Q: What chemical problem does this site pose for a binder?

A: The target is a methylated-DNA--[protein]-cysteine S-methyltransferase from Planctomycetota. Its site spans helices and loops where charged side chains lie among small nonpolar ones and exposed backbone. A binder has to cover the nonpolar surface without stranding polar groups away from water. All structures and binding outcomes here are computational estimates, not measurements.

Q: The target sequence is: MSHTTVQNDEQLIRRGQIRDGMTFMQRTWALCARIPRGSIATYGDLARALGAPGAARAVGLAMARNPDAPAVPCHRVVGADGSLHGFQGGLAKKAALLRAEGVPIVDGKADLACRHRFAR

The starting binder, a nanobody, is: QVQLVESGGGVVQPGRSLRLSCAASGSGIIVNLMGWYRQAPGKQRELVASIKSGSGNTNYADSVKGRFTISRDNSKNTMYLQMNSLKPEDTAVYYCYATARRASSTGYYDARLYWGQGTQVTVSS

How are the residues numbered?

A: Sequentially along each chain, without an antibody numbering scheme. Every replacement is in the binder and is compared with the current lead, the best design so far.

Q: The first trial is Y97->A, in CDR3. Is the predicted binder better, worse or equivalent?

A: Far worse. Binder Y97 rests against target P104 and hydrogen-bonds to target D111. Alanine removes both ring and hydroxyl, and the variant has no reliable modelled placement. This trial alone cannot say which loss matters.

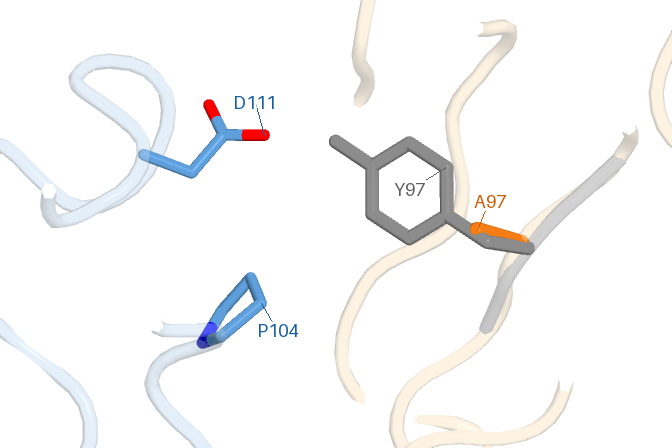
Y97->A is overlaid on the earlier pose near target P104 and D111, with the old side chain gray, the new one orange and target residues blue. These views use one predicted model apiece and draw its polar contacts as dashes; the discussion ignores those that don't recur across predictions.

Q: Is complex formation predicted to be favoured or disfavoured by N59->L, in CDR2?

A: Strongly disfavoured. Binder N59 hydrogen-bonds to target D111 and lies against target L112 and A113. No convincing complex emerges with leucine, which is similar in size but nonpolar and may leave the carboxylate short of a partner.

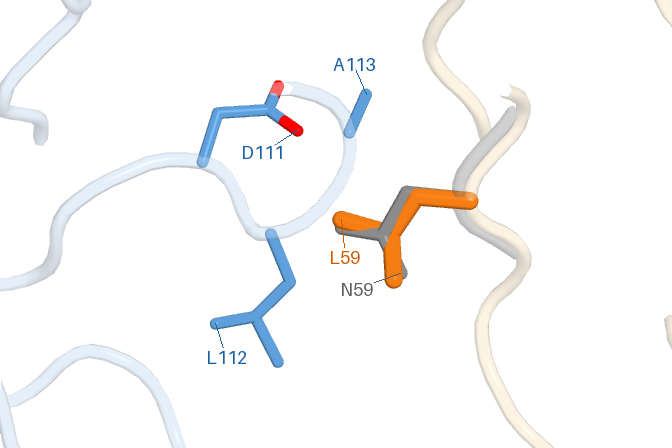
N59->L is overlaid on the earlier pose beside target D111, L112 and A113.

Q: Does pairing T58->P with N59->G lose or gain predicted affinity?

A: It loses a great deal. Binder T58 only grazes target A113. Proline restricts the backbone, while glycine removes the amide that meets target D111. The variant's docking is uncertain, and the effects cannot be separated.

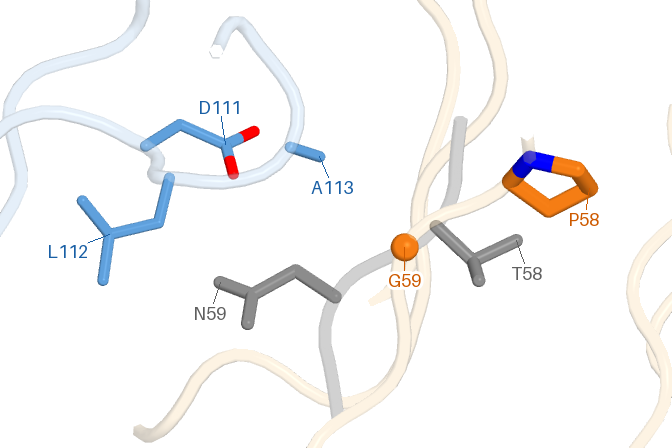
T58->P and N59->G are shown with target D111, L112 and A113.

Q: Does N57->Q, also in CDR2, improve modelled binding over the current lead?

A: No, it declines sharply. Binder N57 touches target A113 and hydrogen-bonds to the backbone of target R115. Glutamine keeps the amide but yields no dependable pose, suggesting that its extra methylene spoils a close geometric fit.

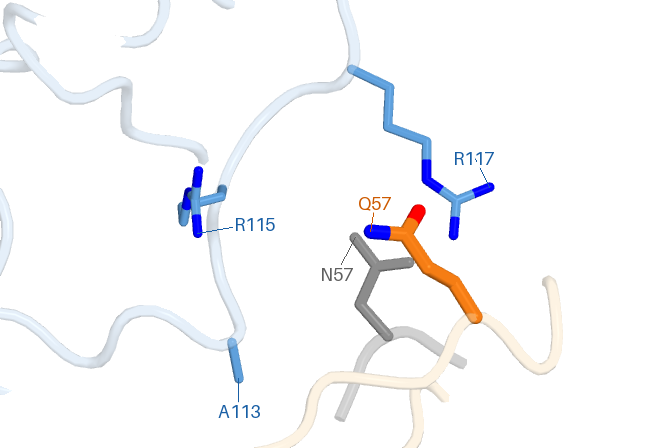
N57->Q is shown with target A113, R115 and R117.

Q: What is the expected affinity change for A111->D, in CDR3?

A: A large decrease. Binder A111 brushes target R99, A100 and G102, and the aspartate variant cannot be placed with confidence. A carboxylate may be costly to strip of water so near the target's backbone.

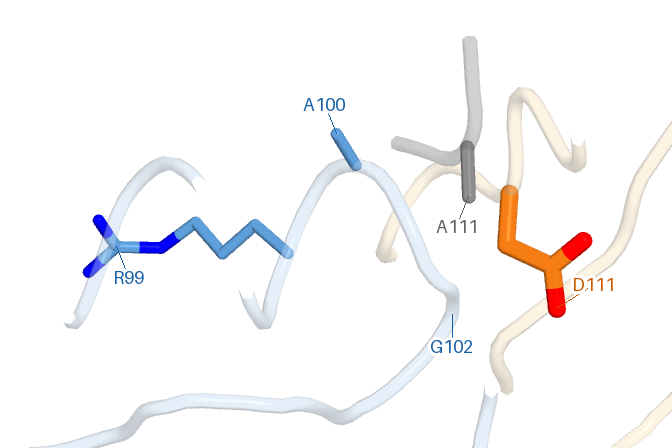
A111->D is shown with target R99, A100 and G102.

Q: Is weaker binding predicted with L113->R, further along CDR3?

A: Yes, much weaker binding is predicted. Binder L113 lightly touches target P104 and V106. A long, charged side chain plausibly suits this nonpolar patch poorly, though there is no trustworthy pose to confirm it. The starting design remains the current lead.

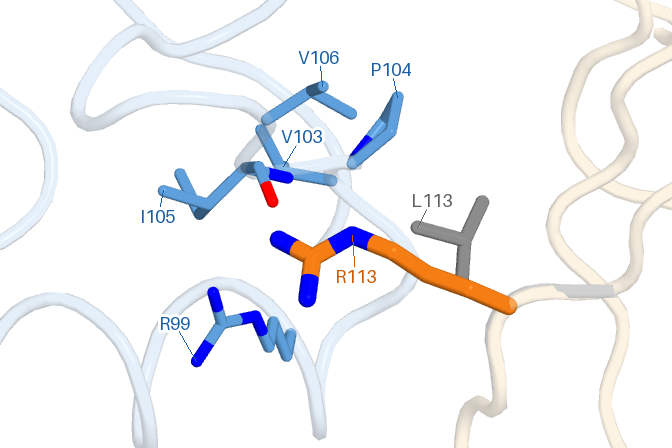
L113->R is overlaid on the earlier pose near target V103, P104, I105 and V106.

Q: How does S53->V, in CDR2, rate in the predictions: better, worse or equivalent?

A: Better, and it becomes the current lead. Neither serine nor valine keeps a consistent contact with the target, so the contacts do not explain the gain.

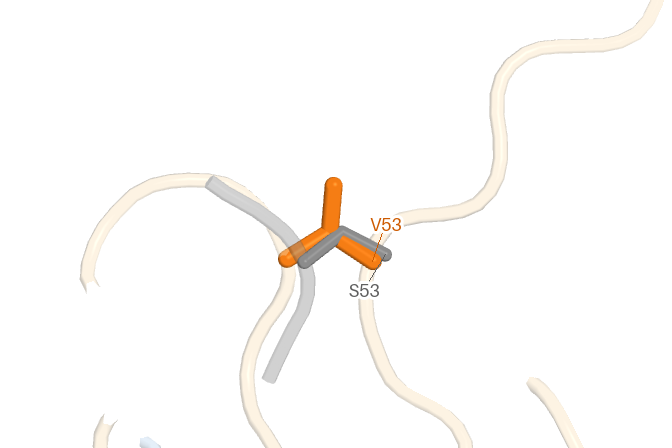
S53->V is shown with no target residue close enough to draw.

Q: Does L33->Y, in CDR1, favour or disfavour the modelled complex?

A: It strongly disfavours it. Binder L33 sits against target P104 and D111. Tyrosine contacts target G102, P104 and C114 and hydrogen-bonds to the backbone of target G38, but the binder shifts. Binder K52 loses target A113 and C114, and binder Y109 loses target A100. The larger ring appears to make its contacts at the expense of the wider fit.

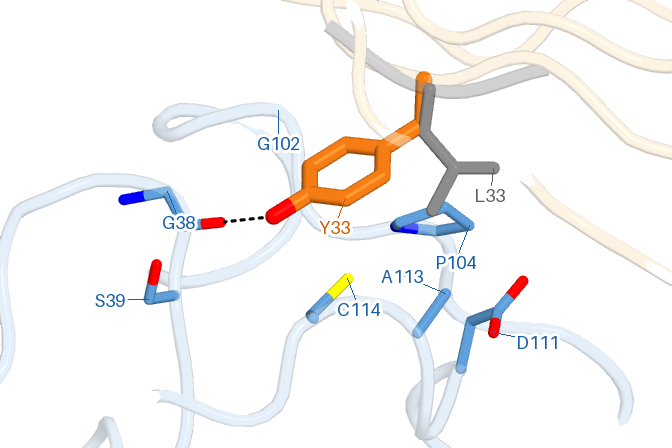
L33->Y is shown with target residues including G38, G102, P104, D111 and C114.

Q: Does T99->E, in CDR3, gain or lose computed affinity?

A: It loses heavily. Binder T99 hydrogen-bonds to the backbone of target G102 and nestles against that residue and target P104. Glutamate gives no credible bound arrangement, probably because it is longer, charged and unable to replace the hydroxyl as a hydrogen-bond donor.

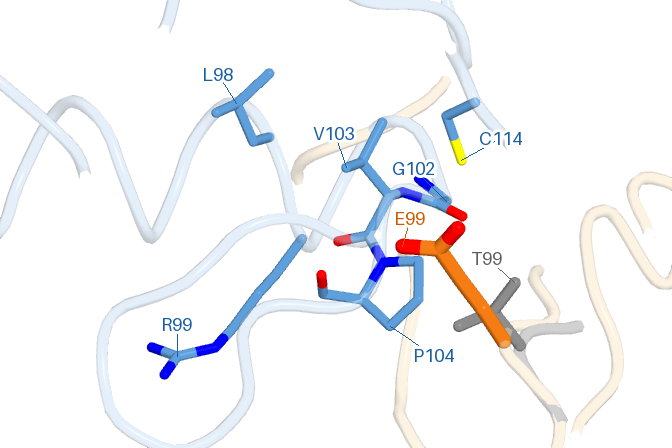
T99->E is overlaid on the earlier pose near target G102, V103 and P104.

Q: Is predicted binding improved by T106->S together with A111->Y, both in CDR3?

A: Yes, and both join S53->V in the current lead. Binder position 106 has no lasting target contact before or after. In the preceding lead, binder A111 makes a backbone-to-backbone hydrogen bond with target A100. Tyrosine keeps it and adds packing against target A100, E101 and G102, while binder N32 gains a hydrogen bond to the backbone of target G38. The ring's coverage is a plausible cause, but neither replacement is tested alone.

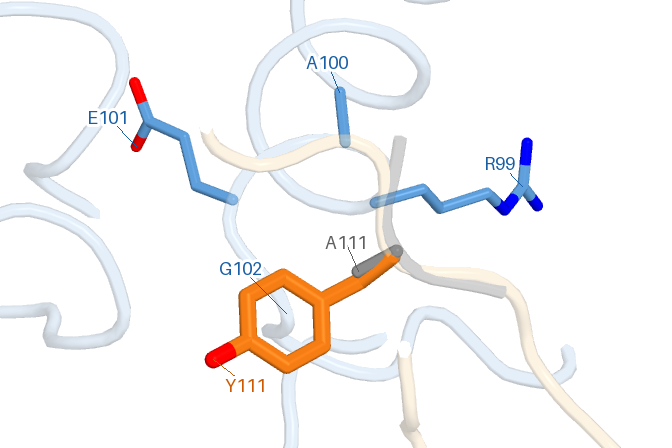
A111->Y is shown with target R99, A100, E101 and G102.

Q: What affinity change is expected from Y109->W, in the same loop?

A: None to speak of, so the current lead stays. In that design, binder Y109 lies against target R37 and hydrogen-bonds to it. Tryptophan keeps only the packing, which suggests that the bond adds little overall.

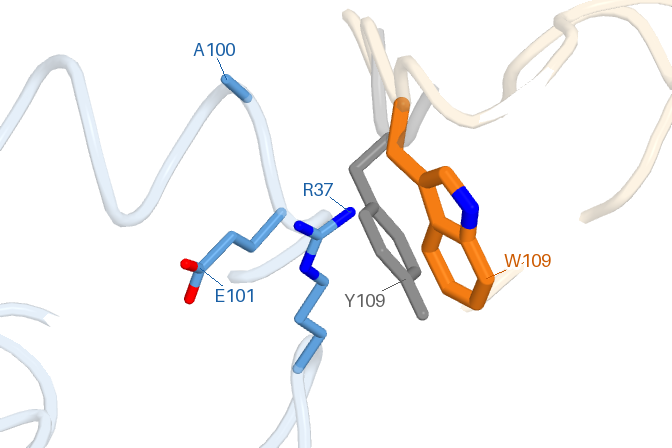
Y109->W is shown with target R37, A100 and E101.

Q: Is poorer binding expected from I51->M in CDR2 combined with Y97->F?

A: No, comparable binding is expected, and neither is carried forward. Binder I51 has no regular target contact, and methionine just reaches target A113. Phenylalanine stays against target P104 but cannot hydrogen-bond to target D111. Given the large loss with alanine, the ring seems more important than the hydroxyl, although compensation by methionine is possible.

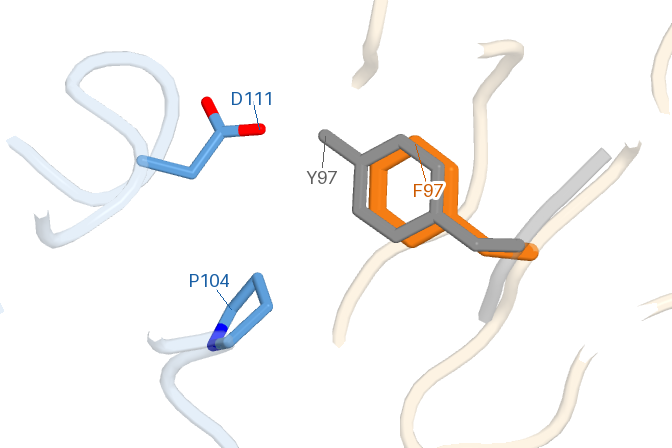
Y97->F is shown with target P104 and D111.

Q: Is S104->T, in CDR3, predicted to give a better, worse or equivalent binder?

A: An equivalent one, leaving the current lead unchanged. Neither side chain engages the target steadily, so the added methyl presumably has little to act on.

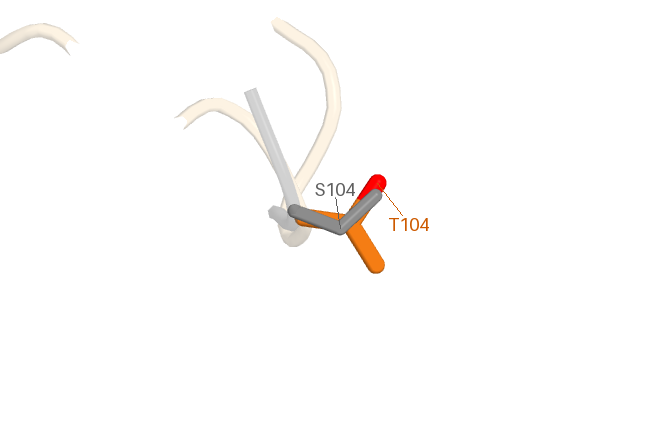
S104->T is shown with no target residue within drawing range.

Q: Is the computed complex favoured or disfavoured by Y108->E, also in CDR3?

A: Neither, so tyrosine stays. Binder Y108 has no persistent target contact in the current lead, whereas glutamate forms a salt bridge with target R37. The attraction may only repay the cost of taking water from both charges.

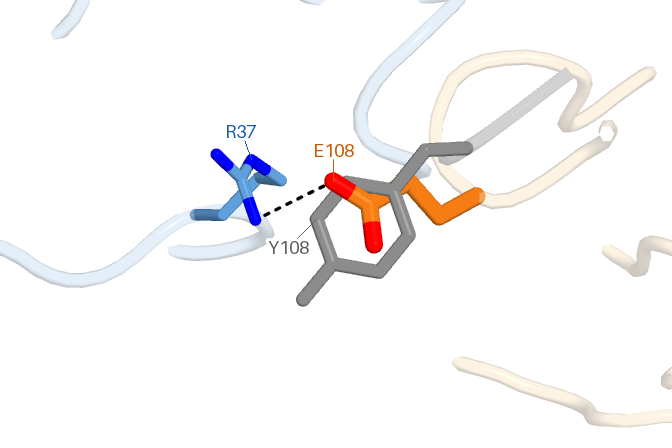
Y108->E is shown with target R37.

Q: Compared with the current lead, does Y109->T improve predicted binding?

A: Yes, and it is kept. Binder Y109 gives up its packing and hydrogen bond with target R37, and threonine makes no stable target contact. However, binder D110 now settles against target A100. A smaller residue may let the loop sit better, which would also fit the lack of gain with tryptophan.

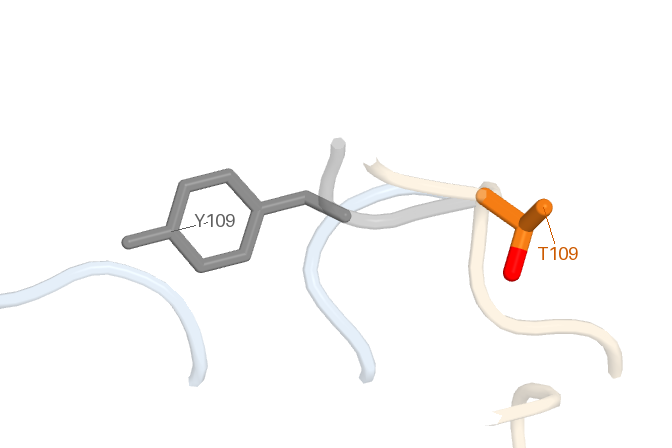
Y109->T is shown with the old binder overlaid on the new pose and no target residue close enough to draw.

Q: Which design is best overall?

A: The one carrying S53->V, T106->S, Y109->T and A111->Y. It is predicted to bind far better than the start, with a confidently modelled interface.

Its sequence is: QVQLVESGGGVVQPGRSLRLSCAASGSGIIVNLMGWYRQAPGKQRELVASIKVGSGNTNYADSVKGRFTISRDNSKNTMYLQMNSLKPEDTAVYYCYATARRASSSGYTDYRLYWGQGTQVTVSS

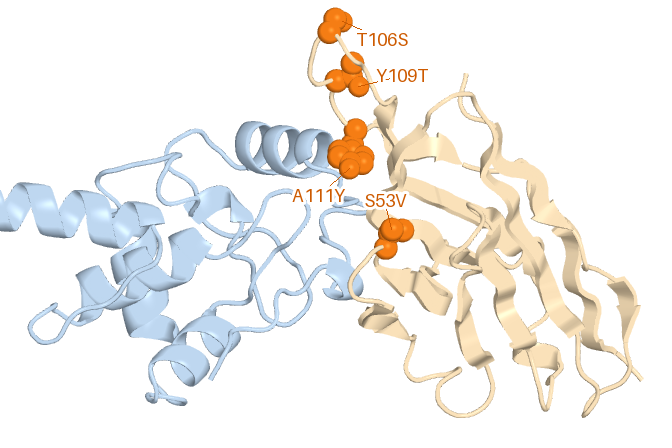
The whole final complex is shown with the target pale blue, the binder pale orange and side chains that differ from the start as orange spheres.

Q: What does this target want from a binder?

A: The predictions favour close packing around target P104, using leucine at binder position 33, an aromatic ring at 97 and threonine at 99. They also favour short polar side chains: binder S50 and N59 meet target D111, while binder N32, N57 and T99 hydrogen-bond to the target's backbone. Binder Y37 and W115 cover target V106, binder R45 pairs with target D107, and binder K52 lies against target A113 and C114, though no trial varies these binder residues, or N32 and S50.

Around that core, the favoured binder has valine at 53, a small residue at 109 and, introduced alongside serine at 106, a tyrosine at 111 covering target A100 to G102. The predictions argue against extra bulk at binder position 33, a longer amide at 57, losing the amide at 59 or the ring at 97, and the charges tried at 99, 111 and 113. A new hydrogen bond or salt bridge does not by itself ensure better predicted binding, so each needs judging against the fit of the whole interface.